# Mutations in a minibinder against Bifidobacterium Fic

The target is the filamentation induced by cAMP protein Fic, from Bifidobacterium.

Target sequence: MPCVRGFRSRQMRDLCSCIDDWAYLATMEKQIEAWKELRRLDALMRRLGNRYPIVRAFSRLESKISCSLDGYDASLEDVLSYPERYIIERRRTVGSERAILNYLYTLGYGTVMVRGGQPLDWKFVRELHRQLCDGLTAAEPVLVAPRNMASGTMDDLFAWWDNNDISDSVIDDIIRFHYRFLALRPFAQGTGRMSRLLLLLQLIARGVLHEPILTMSIWLEGNIAEYRTCLDEAILRGNEQPLLMFFHDGFSDCAGAACNSVVSHSDSYRM

Starting binder sequence: MSRLERALRLREEAERLWEEQKRAVREIRRNRGRLSPEEARREEERVRRIFREENKRLHGEAFLYYIQWGEEERRRRR

In silico complex, binder last:
């Protein structure tokens, strides 16, 4: 879109005087807030001498809730108690325990690989999905909109993702990837869990976070009706703004809560 | 009460606050005729921020208990 310096400034002011201008500005403000909270979380984590207790707790919590959204139920007490060796030995387990341990392994493996420079491309995502679903045969509840074909293919989606190397809105691109991935529904099972795992890995791939310490699945679980409605608006009706604002609030709140716990954890070590 | 039980109760309360926030926002929307569109949007955001701040506090405290409980479990198993 061509930009005439003086004309563009006046045109933007004129657009801000209509009803939709206020919604647009609110969306931008929420996006900026979300990005700032995620950056603050990452900065707090980088100052810690030992990040492992936090990473351990957050990754287990996220894995338990993400799997629960797909119908794999286990008590939080059990998941938080799993010895680390269970992740290595996960192929000796079945059912919900297997699903959660697969998720834990895949999240940890994906984090290390992406931090180390592994491109988060379609080939790697298929590898992650294979690990995520290893030894599982159960049907999943459908928690997302019915499959309707968005235009394009998985190759097109990842080509688009790769072409956003300098983006004004990394967060919005992650949200757009999320609903486009779900619309394409590339897997017979595990698409929901994969989509939620990718939210974290994409934040790490783009340098927004360096540890898998965001529990977006708690936000999704607690607001599931609104999530489904916003997904339907984006996928079925081409209206992504409700979903963007929903995720902006989710990122802000989840990152803010994580920041509070990191600060409190640091203070308890000074006592 | 164990750290895990405290965390679960805090999470439960935080989730109730999400529901209360949704109800409060719906009430503002039902009374929209008493406010200008801009006033209504400001009131919705003000209400959302109050609930969201408390929700973040409760989840943050719950996360701390999850962290501490995990550390206790690791020490027991050494």
């Amino acid at each position: 879109m061509p930009c005439v310096r003086g004309f563009r400034s006046r045109q933007m002011r004129d657009l801000c005087s209509c009803i939709d201008d206020w919604a647009y500005l609110a969306t931008m403000e929420k996006q900026i807030e979300a990005w700032k909270e995620l950056r603050r979380l990452d900065a707090l984590m980088r100052r810690l001498g030992n990040r492992y207790p936090i990473v351990r707790a957050f990754s287990r919590l996220e894995s338990k809730i993400s799997c629960s959204l797909d119908g794999y139920d286990a008590s939080l007490e059990d998941v938080l108690s799993y010895p680390e060796r269970y992740i290595i030995e996960r192929r000796r387990t079945v059912g919900s325990e297997r699903a959660i341990l697969n998720y834990l392994y895949t999240l940890g493996y994906g984090t290390v690989m992406v931090r180390g420079g592994q491109p988060l491309d379609w080939k790697f995502v298929r590898e992650l999905h294979r690990q995520l679903c290893d030894g599982l045969t159960a049907a999943e509840p459908v928690l997302v909109a019915p499959r309707n074909m968005a235009s394009g293919t998985m190759d097109d989606l990842f080509a688009w993702w790769d072409n956003n190397d300098i983006s004004d809105s990394v967060i919005d691109d992650i949200i757009r990837f999320h609903y486009r991935f779900l619309a394409l529904r590339p897997f017979a099972q595990g698409t929901g869990r994969m989509s939620r795992l990718l939210l974290l890995l994409q934040l790490i791939a783009r340098g927004v976070l360096h540890e898998p310490i965001l529990t977006m699945s708690i936000w999704l679980e607690g607001n599931i009706a609104e999530y489904r409605t916003c997904l339907d608006e984006a996928i079925l009706r081409g209206n992504e703004q409700p979903l963007l604002m929903f995720f902006h609030d989710g990122f802000s709140d989840c990152a803010g809560a994580a920041c509070n716990s990191v600060v409190s954890h640091s203070d308890s070590y000074r006592m | 009460m164990s750290r895990l039980e405290r965390a679960l109760r805090l999470r439960e309360e935080a989730e109730r606050l999400w529901e209360e926030q949704k109800r409060a926002v719906r009430e503002i929307r039902r009374n929209r005729g008493r406010l200008s569109p801009e006033e209504a949007r400001r009131e919705e955001e003000r209400v959302r921020r109050i609930f969201r701040e408390e929700n973040k506090r409760l989840h943050g405290e719950a996360f701390l208990y999850y962290i501490q409980w995990g550390e206790e479990e690791r020490r027991r198993r050494r």

All structures here are computed models of the complex, and all binding outcomes are predictions rather than measurements.

1. Is the R11F, L64F variant predicted to be a better binder than the starting design, a worse one, or equivalent? A far worse one. In the starting binder, R11 on the first helix forms a salt bridge with target E221, and L64 on the second lies against target S264 and H265. The variant cannot be placed reliably on the target. Losing the salt bridge is a plausible cause, since phenylalanine has no charge, but this variant cannot separate the two mutations.

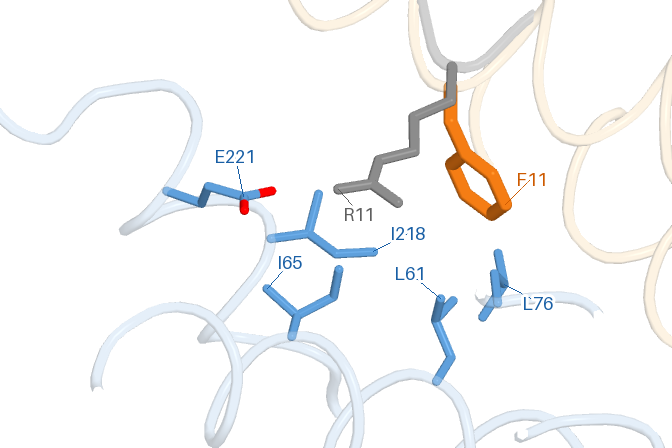
R11F overlaid on the earlier design's pose, with the old side chain gray, the new one orange, and target residues including I218 and E221 blue. These views use one predicted model apiece and draw its polar contacts as dashes; the text follows the consensus of the predictions, so the two can differ.

2. Does the K56R variant gain or lose predicted affinity for the target? Neither; it stays about the same. On the binder's second helix, K56 rests against target D253 and G256 and makes a backbone hydrogen bond to N260. Arginine keeps these contacts, reaches target S252 and forms a salt bridge with D253. The added contacts bring no clear benefit, so lysine stays.

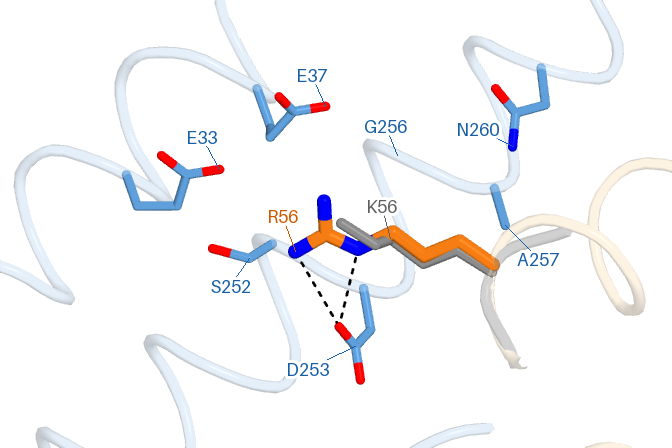
K56R with target residues including S252, D253, G256 and N260.

3. Would the R11E, R42M variant be a stronger or a weaker candidate for binding? Much weaker, the prediction suggests. Binder R42 only grazes target W22, whereas binder R11 pairs with target E221. No dependable complex emerges for the variant. Glutamate at position 11 would turn attraction to E221 into repulsion, making it the likelier culprit, although R42M may contribute.

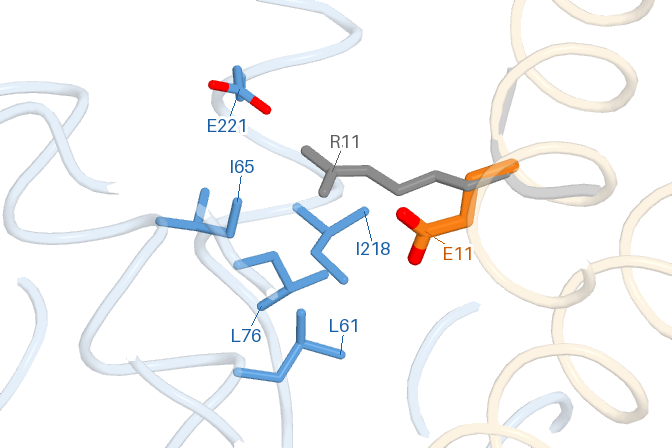
R11E overlaid on the earlier design's pose, with target L61, I65, L76, I218 and E221.

4. Evaluate R52Y: is the expected binding better, worse, or equivalent? Far worse. Binder R52, on the second helix, forms salt bridges with both D249 and D253 on a target helix, despite lying near the positive target K30. With tyrosine, the binding arrangement becomes uncertain. A neutral ring presumably cannot replace the charge that suits this acidic patch.

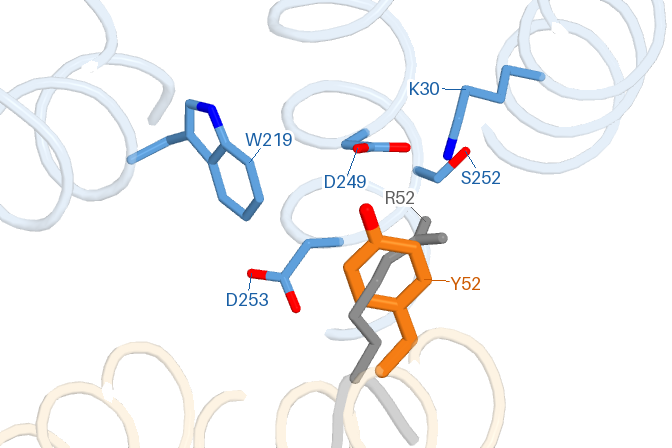
R52Y with target K30, W219, D249, S252 and D253.

5. Is the W69R variant expected to gain or lose affinity? It loses a great deal in the model. Binder W69, late in the second helix, packs against target E77 and L80. Arginine might seem a natural partner for E77, yet the variant finds no convincing fit. The site probably favors a broad aromatic face that can cover L80 and the nonpolar part of E77.

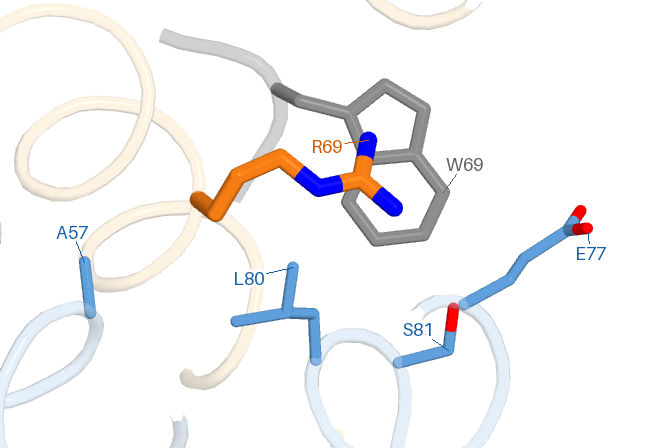
W69R overlaid on the earlier design's pose, with target A57, E77, L80 and S81.

6. Would R11M make a stronger or a weaker candidate? A much weaker one, by prediction. Methionine is long and flexible like binder R11, but cannot form its salt bridge with target E221, and the modeled complex becomes unreliable. Because this mutation stands alone, it suggests that position 11 needs arginine's charged tip as well as its reach.

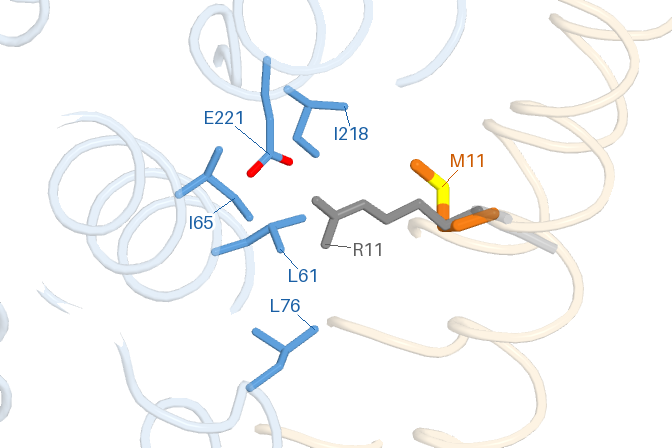
R11M overlaid on the earlier design's pose, with target residues including I218 and E221.

7. Evaluate E15Y with I67L: better binder, worse binder, or equivalent? A worse binder, as modeled. Binder E15 sits near the like-charged target E221, and tyrosine replaces that pairing with packing and a hydrogen bond. At binder position 67, leucine keeps target P53, I54 and A57 but trades F58 for H265. Elsewhere, binder E38 meets target W22, and the backbone of binder G60 hydrogen-bonds to target S261. These mostly favorable-looking contacts do not explain the decline, and neither mutation can be blamed alone. The starting design remains the best design so far.

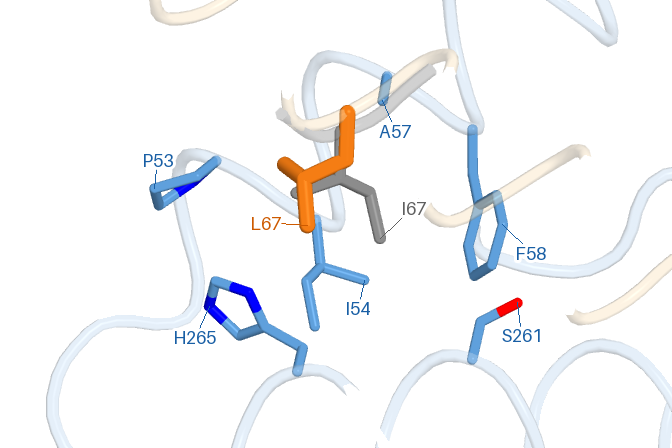
I67L with target P53, I54, A57, F58, S261 and H265.

8. Does the Y66F variant gain or lose computed affinity? It gains by a large margin. On the binder's second helix, both rings contact target L61, L76 and L80. Phenylalanine lacks only the hydroxyl, so the likely benefit is removing a polar group from among leucine side chains that cannot hydrogen-bond to it. Binder H59 also comes to rest against target I218, while binder R49 approaches the like-charged target K30. Y66F is carried forward in the best design so far.

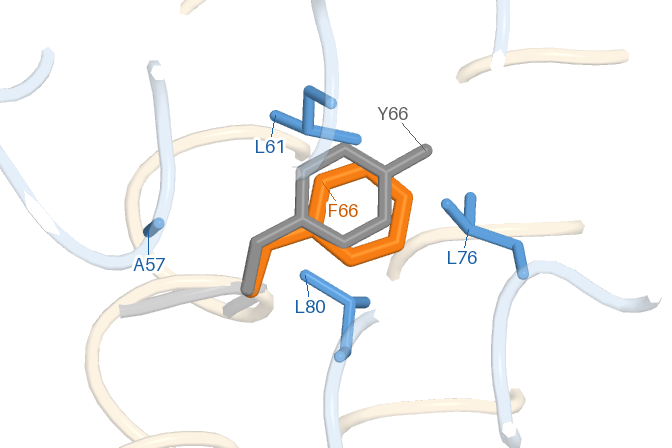
Y66F with target A57, L61, L76 and L80.

9. Add L64Y and W69Y: is predicted binding better, worse, or equivalent? Better. Binder Y64 keeps leucine's contacts with target S264 and H265 and extends to S261. Binder Y69 preserves tryptophan's packing against target E77 and L80 and adds a hydrogen bond to the E77 backbone. Tyrosine plausibly suits these partly polar surfaces, though the credit cannot be divided between the mutations. Both join Y66F in the best design so far.

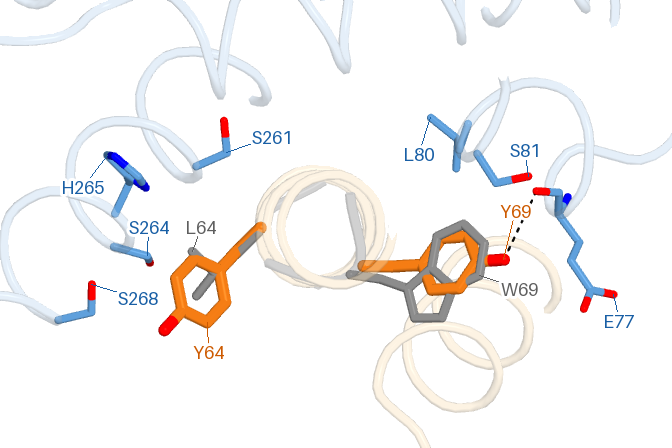
L64Y and W69Y with target residues including E77, L80, S261, S264 and H265.

10. Would R11F alone make the best design so far a stronger or a weaker candidate? Far weaker, according to the prediction. Phenylalanine removes the salt bridge from binder R11 to target E221, and the binder's placement becomes doubtful. As with methionine, a hydrophobic side chain appears unable to stand in for the charge, even with the improved second helix.

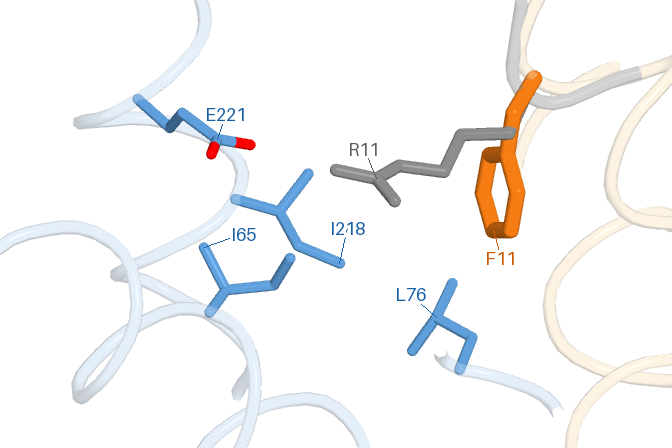
R11F overlaid on the earlier design's pose, with target I65, L76, I218 and E221.

11. Does the Y69N, R77M variant gain or lose affinity? Its predicted affinity falls sharply. Binder N69 gives up tyrosine's packing and hydrogen bond with target E77 and only brushes L80. Binder R77 lies against target S81 and P83, whereas methionine scarcely reaches S81. The binder also shifts, losing the backbone hydrogen bond from its G70 to target R56 and the contact between its E73 and target S81. Losing the ring at position 69 may matter, as W69R suggests, but either mutation could loosen this end of the helix.

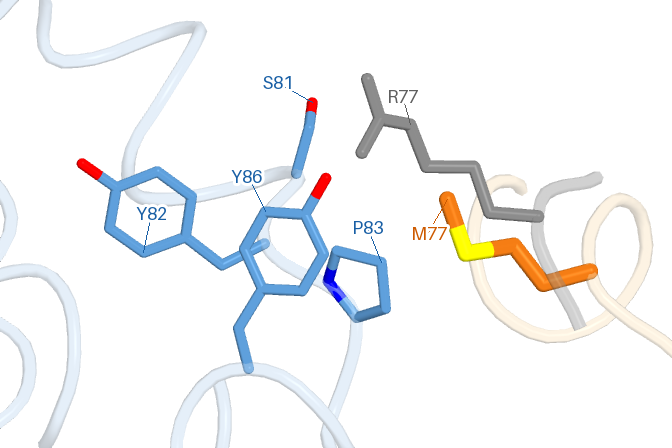
R77M with target S81, Y82, P83 and Y86.

12. Evaluate L4E with F66L: is the modeled binder better, worse, or equivalent? Far worse. Binder L4, early in the first helix, touches target E77, and binder F66 sits against target L61, L76 and L80. The variant gives no trustworthy arrangement to inspect. Glutamate could repel E77, and leucine could fill the hydrophobic patch less fully than a ring; either or both may be responsible.

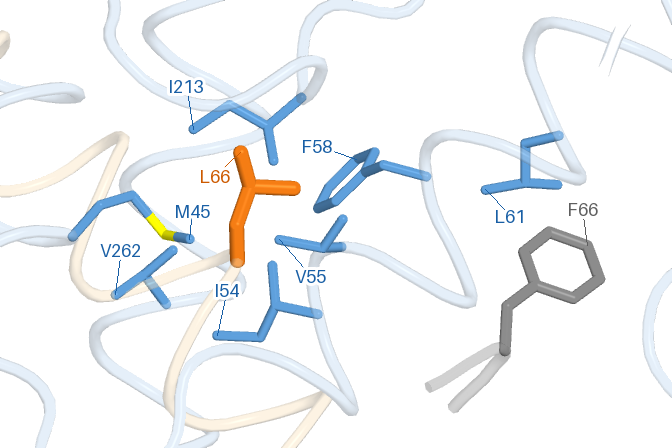
F66L overlaid on the earlier design's pose, with target residues including I54, F58 and L61.

13. Is the L4H, K56H variant predicted to gain or lose affinity? It loses heavily. In the best design so far, binder L4 contacts target E77, and binder K56 lies along target D253 and G256. Where the variant sits is unclear. Histidine is more polar than leucine and, unlike lysine or arginine, is short and mostly uncharged, so it could be a poor match at either site.

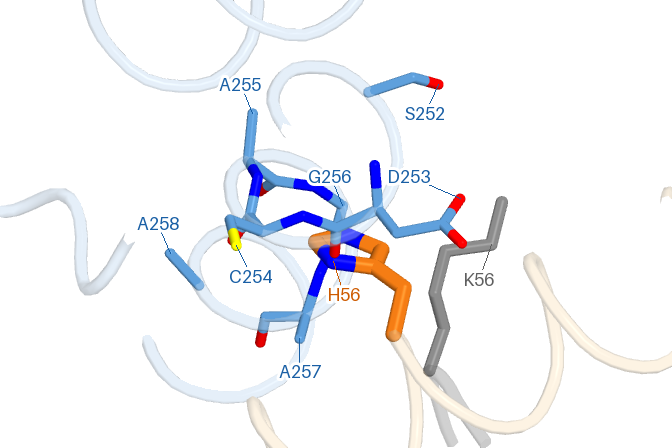
K56H overlaid on the earlier design's pose, with target residues including D253, G256 and A257.

14. Would the R74Y variant be a stronger or a weaker candidate? Neither; its predicted binding is about the same. Binder R74, near the end of the second helix, contacts target Y52 and the like-charged R56. Tyrosine removes that charge conflict, still touches R56 and trades target Y52 for E84, while binder K56 picks up target A257. The gains and losses may cancel, and R74 is kept.

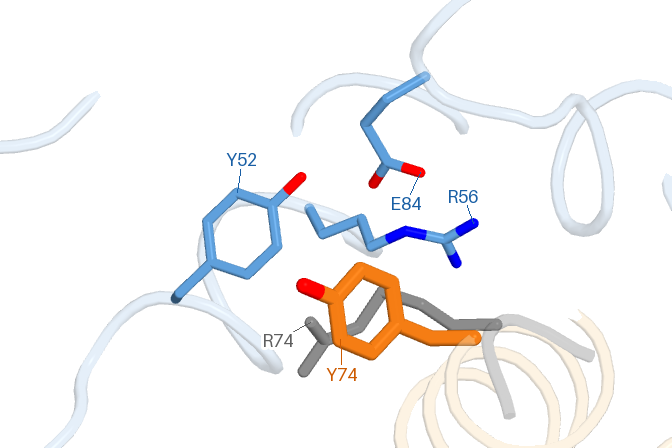
R74Y with target Y52, R56 and E84.

15. Evaluate E38R: better binder, worse binder, or equivalent? Roughly equivalent, as computed. Binder E38, at the start of the second helix, leans on target W22, while arginine makes only glancing contact with target D20 and W22. Tolerance of a charge reversal suggests that this position contributes little. The mutation is not carried forward.

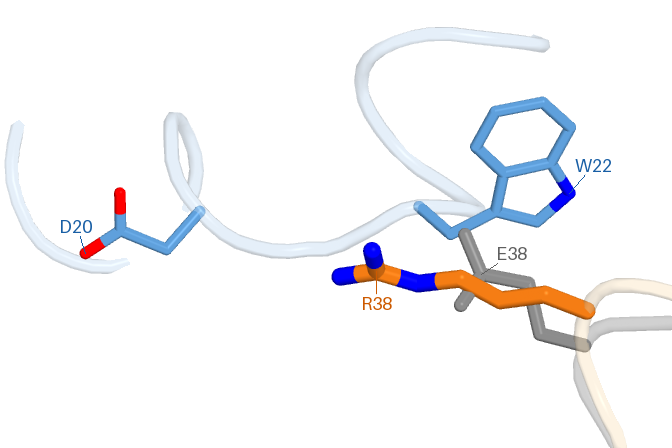
E38R with target D20 and W22.

The best design overall is variant 9, which carries L64Y, Y66F and W69Y. Its interface is modeled with confidence, and it is predicted to bind far better than the starting design.

Final binder sequence: MSRLERALRLREEAERLWEEQKRAVREIRRNRGRLSPEEARREEERVRRIFREENKRLHGEAFYYFIQYGEEERRRRR

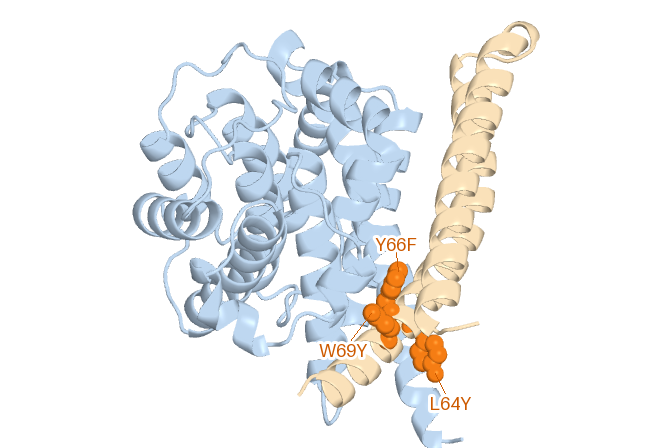
The whole final complex, with the target pale blue, the binder pale orange, and the side chains changed by L64Y, Y66F and W69Y as orange spheres.

Against this target, the predictions favor charged anchors combined with well-matched aromatic rings. The anchors are binder R11, facing target E221, and binder R52, facing target D249 and D253. Binder position 66 does best with phenylalanine against target L61, L76 and L80, the only improvement traced to a single mutation. Tyrosines at binder positions 64 and 69 are favored as a pair, on surfaces that offer both packing and polar groups. Binder W18, F63 and I67 supply further hydrophobic contacts, though none is tested alone.

The predictions argue against neutralizing either anchor, putting a hydroxyl into the leucine patch, or giving up the ring at binder position 69. The binder tolerates E38R, K56R and R74Y without clear gain, so an extra salt bridge or a relieved charge conflict is not in itself a reason to expect tighter binding.